The target is a translation initiation factor, or one domain of it, from the machinery that starts protein synthesis. The binding site spans several strands, their neighbouring loops and the edges of helices. The binder is an antibody Fv, with VH and VL each numbered sequentially. All structures and binding effects here are computed, not measured.

Target: MKKKLISGFPSDIKESIELIEREAQKIVVTTEKRSYGKTVTLISGIEEEVAKGVLKNLKKKLGCGGTYKNGAIELQGDHRDKIKKILVEEGFKEENIEVE

Starting design: VH: QVQLTESGPGLVAPSQSLSITCTVSGFSLTSYYMHWVRQPPGKGLEWLVVISLSGRTYYNSALKSRLSISKDNSKSQVFLKMNSLQTDDTAMYYCARLTFNYYWGQGTTLTVSS VL: DIELTQSPATLSVTPGDSVSLSCRASQSINDDLHWYQQKSHESPRLLIKYVSSLVSGIPSRFSGSGSGTDFTLSINSVETEDFGMYFCQQNENDIRTFGGGTKLEIK

Structure prediction before any mutation:
């Protein structure tokens, strides 16, 4: 029987429950200024195992580059006006997403 | 307002263990990685450890065997433990959020002395 | 393992002088290089993030440049409040590396 996990597939039930609890974690969307006036969108609160799939989908839907490091998804450009909708489509709860 | 406050024992004898608590306010530990960094008197900054959102840990390889980090998200607390203390572990110990807007605590001094 | 080498170890200057502090990485860290100031008995204070992005509230006499492996912090017309230690720090990955520091002291 498959475990019902969003953040991955741990080896036992206790880890599965802990990961499900983490799905209610606060997701923060903000921007950061980089060199030469470039802006990135940062999405924190999504653990790396889940973030790989989310990042792939975001890059596709937004037509931008991106990576995961330092506990955040980093996307080229300012996408604050689109991120919440896309994350809700991925299964994240809107009340757990804060856009700053 | 974001605040990070370290609390520790101050003075500890050699061979014993350190426990330091970092209490944070103004952000959630479920959203950001947390770091510990130390600074021996008159010396530079030495990164010790990071704890991820889910509790995964990465340690300074030179100190890995003596360090552990954990957190309690509901209490907004991060805990550092270090075993087998020696006099050269004497330092200021900082907790820090080192991404997005960067925040450092005031630090807590550990002196390892007989 | 990424190492950051700062030079010089000490700069002795008179207020009003302009200075440059060097940070060199042992491998490319792209633009993932940040600069801190630390005064005696204080926590580090972030000055510049991502090579050249000045942090809000930091005076415009501070600036940063470089890329890849070679980075510079510049202070135009040093003021008495600028004396202290300066550290570079990388976040190209999840761990952190700090340089050994440059002490800026009054001549």
């Amino acid at each position: 029987m498959k475990k019902k996990l969003i953040s991955g597939f741990p080896s036992d039930i206790k880890e599965s429950i802990e990961l499900i609890e983490r799905e209610a974690q606060k997701i923060v969307v903000t921007t950061e200024k980089r060199s030469y006036g470039k802006t990135v969108t940062l999405i924190s609160g999504i653990e790396e195992e889940v973030a790989k799939g989310v990042l792939k989908n975001l890059k596709k839907k937004l037509g931008c580059g991106g990576t995961y490091k330092n506990g955040a998804i980093e996307l080229q450009g300012d996408h604050r006006d689109k991120i919440k909708k896309i994350l809700v489509e991925e299964g994240f709860k809107e009340e757990n997403i804060e856009v700053e | 307002q974001v605040q990070l406050t370290e609390s520790g024992p101050g003075l500890v004898a050699p061979s014993q263990s350190l426990s330091i608590t970092c209490t944070v306010s103004g952000f959630s530990l479920t959203s950001y990685y947390m770091h510990w960094v130390r600074q021996p008197p008159g010396k530079g900054l030495e990164w010790l450890v990071v704890i991820s959102l889910s509790g995964r840990t990465y340690y300074n390889s030179a100190l890995k065997s003596r360090l552990s980090i954990s957190k309690d998200n509901s209490k907004s607390q991060v805990f550092l433990k270090m075993n087998s203390l020696q006099t050269d572990d004497t330092a200021m110990y900082y907790c820090a959020r080192l991404t997005f807007n960067y925040y450092w605590g005031q630090g807590t001094t550990l002196t390892v002395s007989s | 393992d990424i190492e950051l080498t700062q030079s010089p170890a000490t700069l002795s200057v008179t207020p009003g002088d302009s200075v440059s502090l060097s940070c060199r990485a042992s491998q490319s860290i792209n633009d993932d290089l940040h600069w801190y100031q630390q005064k005696s008995h204080e926590s580090p204070r972030l000055l510049i993030k991502y090579v050249s992005s000045l942090v809000s509230g930091i005076p415009s006499r501070f600036s940063g440049s470089g890329s890849g492996t070679d980075f510079t912090l510049s202070i135009n017309s040093v003021e008495t409040e600028d004396f202290g230690m300066y550290f570079c720090q990388q976040n190209e990955n999840d761990i952190r590396t700090f340089g050994g520091g440059t002490k800026l002291e009054i001549k």

Residues marked VH or VL are the antibody's, and all others are the target's. Each design is built on the reference, the best so far, and compared with it.

Problem: What does VH S31D/VL D94Y do? VH S31 hydrogen-bonds to S44 and the K26 backbone, and VL D94 to the N70 backbone.

Solution: It is predicted to weaken binding greatly. No reliable pose emerges, so we cannot tell which mutation is responsible.

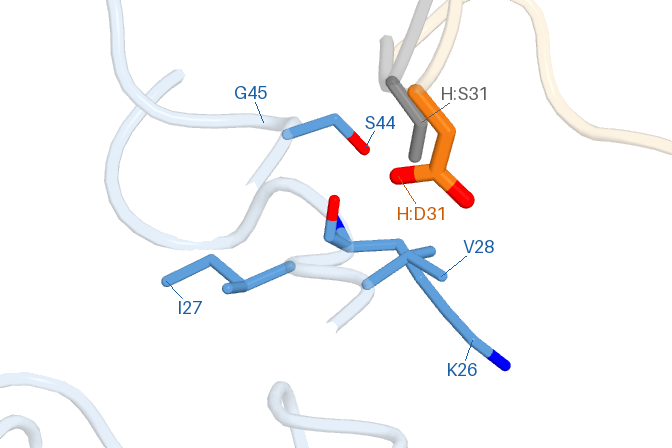
VH S31D overlaid on the reference pose near K26 and S44, with the old side chain gray, the new one orange and target residues blue. Here and below, any dashes link polar atoms that lie close in one sampled model; some don't hold up in repeat predictions, and the text doesn't count them.

Problem: How does VH Y33H/S54K fare? VH Y33 rests against N70 and G71, while VH S54 hydrogen-bonds to E47.

Solution: Predicted binding is much weaker. The histidine reaches only G71, and the lysine touches E47 without forming a salt bridge. Two VL hydrogen bonds to N70 also disappear, suggesting a loosened hold on that loop.

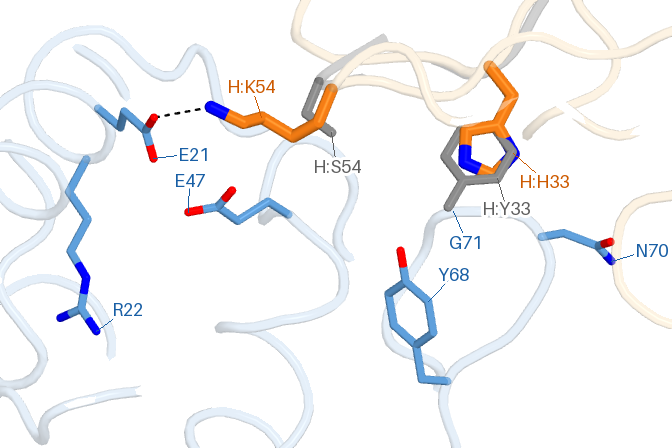
VH Y33H/S54K with E47, N70 and G71.

Problem: VH Y32 only grazes V28 and S44. What happens with VH Y32M?

Solution: The mutation is predicted to weaken binding. Methionine just brushes S44, and VH T30 loses contact with Q25. The aromatic ring may help shape its own loop.

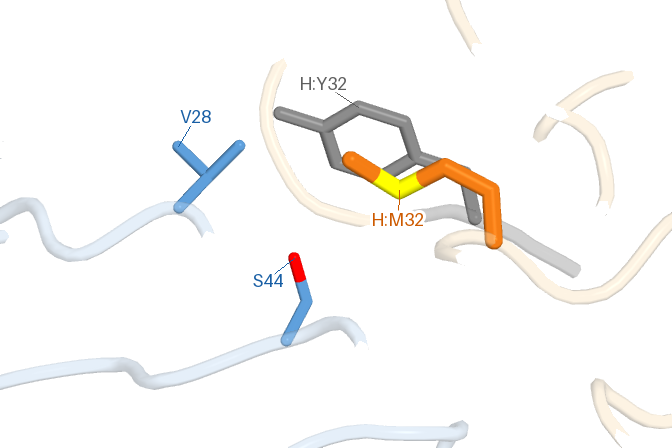
VH Y32M with V28 and S44.

Problem: What about VH Y32L/T99E, which changes the same tyrosine and a threonine at the fringe of N70?

Solution: Binding is expected to weaken. Leucine finds no steady contact, and glutamate remains peripheral. VH Y33 gains a hydrogen bond to G71, but bonds to S44 and E47 and the Q25 contact go, possibly because the VH loops shift.

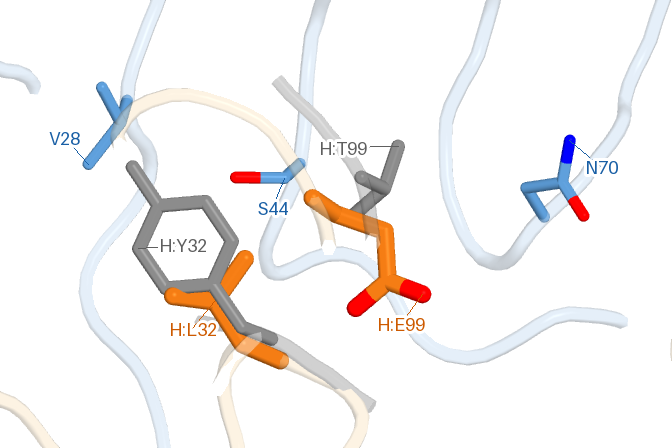
VH Y32L/T99E with V28, S44 and N70.

Problem: VH L53 lies against G45 and I46, beside the bonds from VH S54 to E47. What follows from VH L53Y/S54D?

Solution: Predicted binding falls sharply, with no dependable pose. Aspartate might repel E47, though the tyrosine could also contribute.

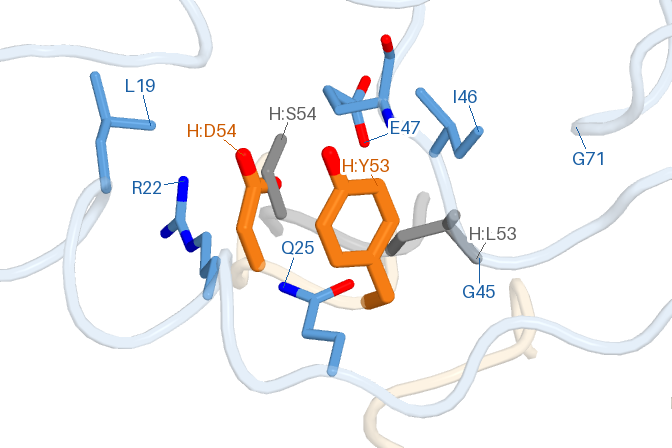
VH L53Y/S54D overlaid on the reference pose near G45, I46 and E47.

Problem: VL S53 makes only glancing contact with K33. What does VL S53N change?

Solution: Predicted binding is essentially unchanged, and serine stays. Asparagine packs against K33 and hydrogen-bonds to its backbone, while VL K49 loses its packing against E32. The two effects may cancel.

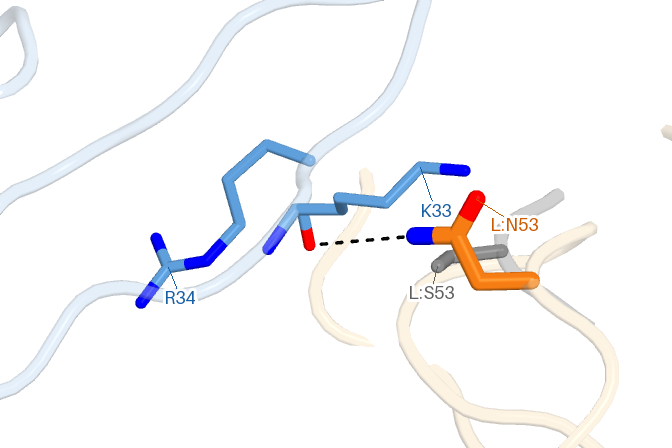
VL S53N with K33 and R34.

Problem: How does VH S54T/VL N93L compare? The serine bonds to E47, and the asparagine skims N70.

Solution: This pair is predicted to weaken binding. Threonine touches E47 without the hydrogen bonds, perhaps hindered by its extra methyl group, and leucine still only skims N70. Other contacts with S44 and N70 are lost too.

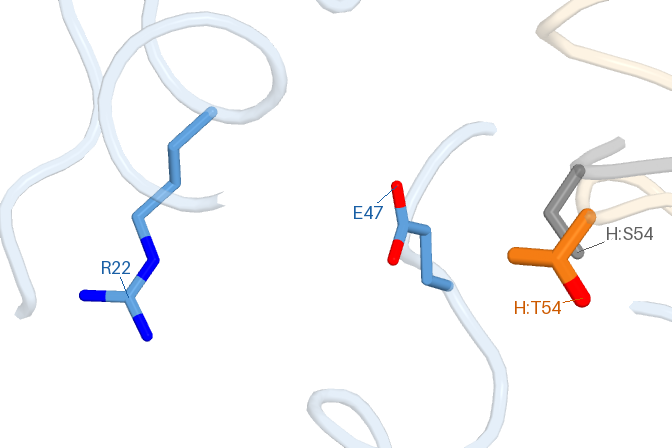
VH S54T with R22 and E47.

Problem: VH T99 lightly touches N70, and the framework residue VL K49 forms a salt bridge with E32. What comes of VH T99S/VL K49Y?

Solution: A large loss of binding is predicted, and the pose is uncertain. Tyrosine cannot make the salt bridge, a plausible cause that this pair does not isolate.

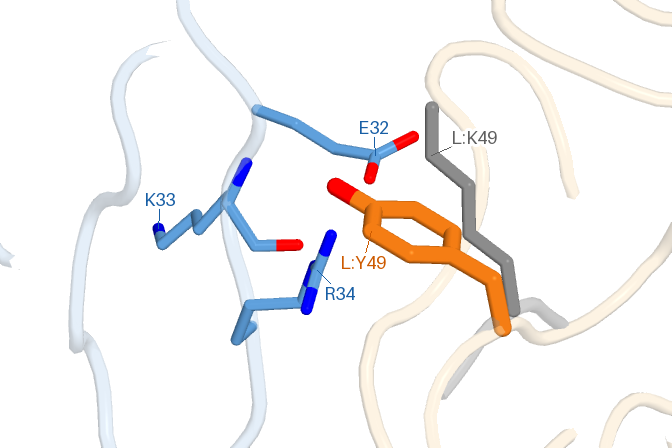
VL K49Y overlaid on the reference pose near E32, K33 and R34.

Problem: VH R56 forms a salt bridge with E48, and VL D32 another with K69. What is the effect of VH R56H/VL D32L?

Solution: Binding is predicted to weaken severely, with no trustworthy pose. Histidine is mostly neutral and leucine is nonpolar, so both charge pairs are probably lost.

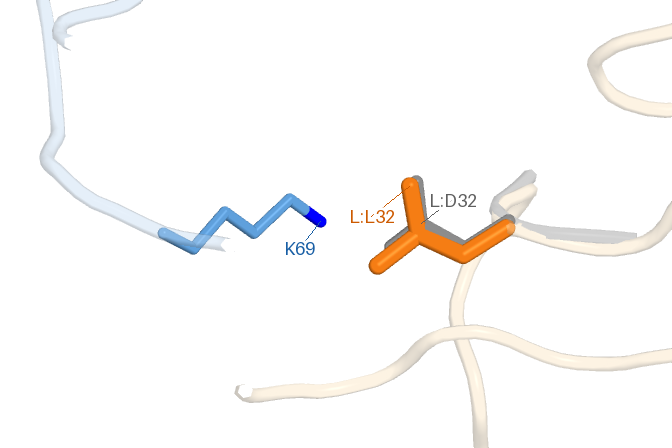
VL D32L overlaid on the reference pose near K69.

Problem: What does VH S54Y/VL K49Q do to a design in which those residues engage E47 and E32, respectively?

Solution: Predicted binding drops steeply, and the placement is unreliable. Glutamine lacks the charge to pair with E32, and tyrosine may crowd E47.

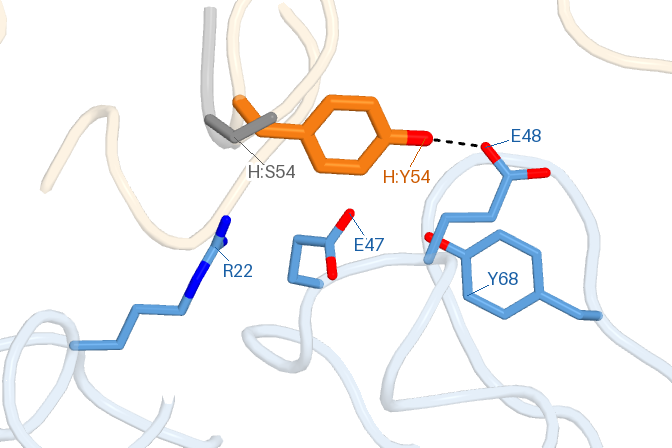
VH S54Y with R22, E47, E48 and Y68.

Problem: VH Y32 sits at the margin of V28 and S44, and VL S52 at that of S35 and Y36. How does VH Y32L/VL S52Y fare?

Solution: It is predicted to weaken binding greatly, leaving no convincing pose. Such faint original contacts do not explain the loss, although every tested replacement of VH Y32 accompanies a decline.

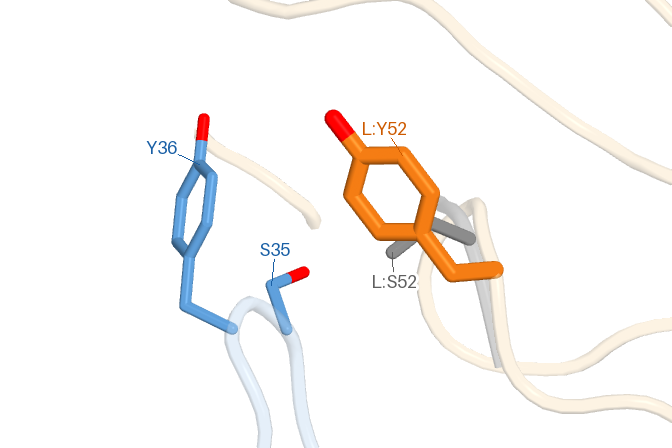
VL S52Y with S35 and Y36.

Problem: What about VH S52Y/VL D94E? The serine has no steady target contact, while the aspartate bonds to the N70 backbone.

Solution: Much weaker binding is predicted, without a well-defined pose. Both side chains grow, so crowding is possible at either position.

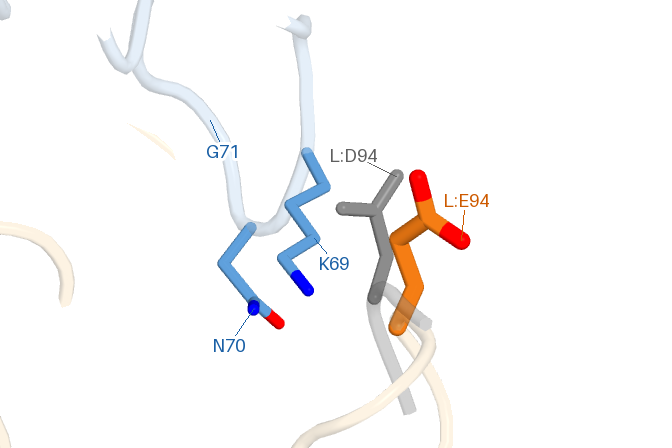
VL D94E with K69, N70 and G71.

Problem: VH L53 contacts G45 and I46, and VL R96 hydrogen-bonds to N70. What happens with VH L53F/VL R96I?

Solution: The design is predicted to weaken binding. Phenylalanine extends its contacts to E47 and G71, and other residues gain contacts with V28 and E47. However, isoleucine makes no steady contact, and some packing against Q25 and E32 goes. Losing the bond to N70 may outweigh the gains.

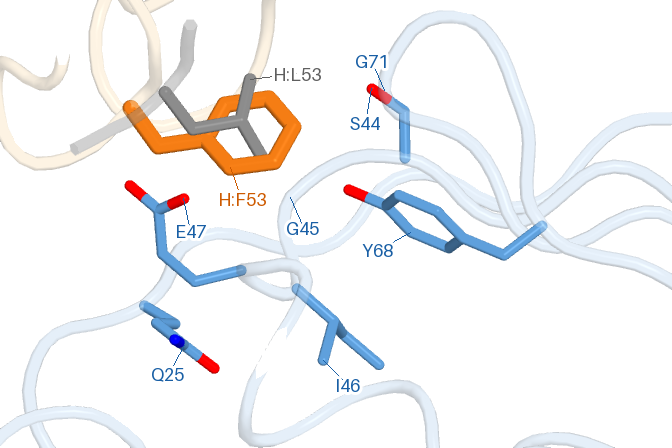
VH L53F with G45, I46, E47 and G71.

Problem: VH Y33 lies against N70 and G71, and VL N91 bonds to N70 through its own backbone. What does VH Y33W/VL N91Y do?

Solution: The pair is predicted to strengthen binding and becomes the reference. Tryptophan rests on G71, while tyrosine packs against K69 and N70 and bonds to the N70 backbone.

New hydrogen bonds link VH S31 to G45, VH Y58 to E48 and VH L98 to N70, although VH S54 and VL D94 each lose one. The larger rings may seat the target loop more snugly, but neither can be credited alone.

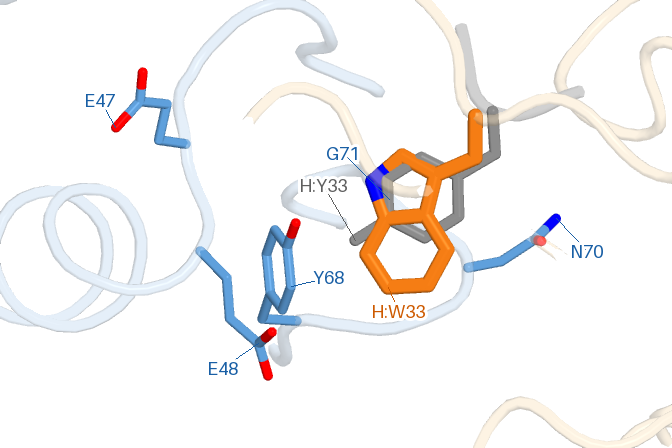
VH Y33W with Y68, N70 and G71.

Problem: In this reference, VH T99 hydrogen-bonds to the N70 backbone. What is the effect of VH T99I?

Solution: Predicted binding strengthens, and the mutation is carried forward. Isoleucine gives up the hydrogen bond and packs against N70. It keeps threonine's branched shape with more nonpolar surface, which may suit this spot better than the polar glutamate and serine tried in earlier pairs.

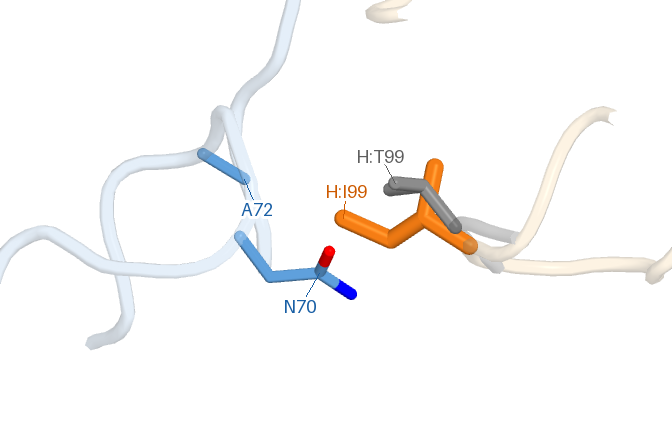
VH T99I with N70 and A72.

Problem: VH F100 now covers V28, T30, L42 and S44, while VL Y91 contacts K69 and N70. How does VH F100M/VL Y91S compare?

Solution: Binding is predicted to strengthen, and both mutations are kept. Methionine trades V28 for I43, perhaps because a flexible chain follows the strand surface more closely. Serine bonds to N70 through its backbone, and VL D94 regains its bond there, while VH W33 loses contact with Y68 and VH L98 its bond to N70. Either mutation could drive the gain, but a ring at VL 91 appears dispensable here.

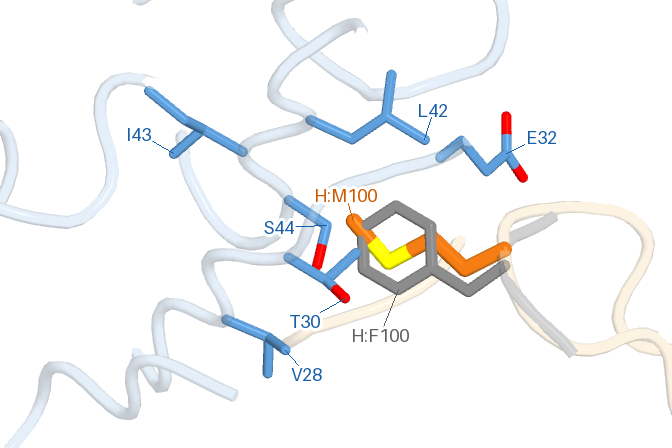
VH F100M with T30, L42, I43 and S44.

The best design overall carries VH Y33W/T99I/F100M and VL N91S. It is predicted to bind much more strongly than the starting design, with a confidently modelled interface.

Final design: VH: QVQLTESGPGLVAPSQSLSITCTVSGFSLTSYWMHWVRQPPGKGLEWLVVISLSGRTYYNSALKSRLSISKDNSKSQVFLKMNSLQTDDTAMYYCARLIMNYYWGQGTTLTVSS VL: DIELTQSPATLSVTPGDSVSLSCRASQSINDDLHWYQQKSHESPRLLIKYVSSLVSGIPSRFSGSGSGTDFTLSINSVETEDFGMYFCQQSENDIRTFGGGTKLEIK

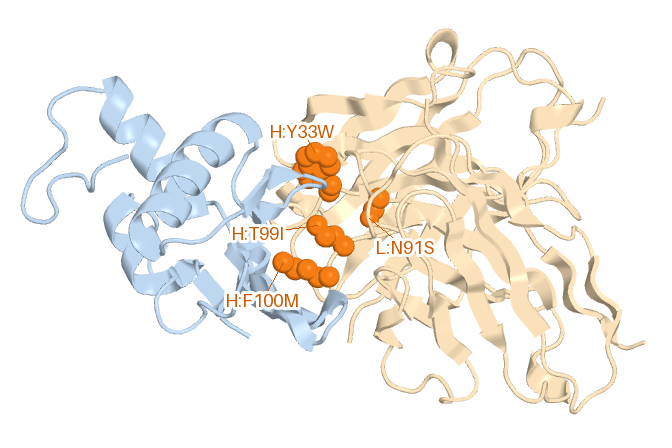
The final complex, with the target pale blue, the binder pale orange and side chains that differ from the start as orange spheres.

The predictions favor a binder that surrounds the loop at N70 and G71 with both packing and hydrogen bonds. That means tryptophan at VH 33 and isoleucine at VH 99, alongside bonds from VL D94, VL R96 and the backbone of VL S91. On the strand surface of T30, L42, I43 and S44, the favored design places a flexible, nonpolar methionine at VH 100.

Around this core, the predictions favor complementary charges: VH R56 for E48, VL D32 for K69 and VL K49 for E32. VH S31 supplies hydrogen bonds at K26, S44 and G45, VH L53 covers G45 to E47, and VL Y50 lies against E32 and R34.

The models argue against removing those salt bridges, replacing VH Y32 or enlarging VH S54, although most of that evidence comes from paired mutations. They also caution against judging a mutation by its new contacts alone, since a local gain can come with losses elsewhere.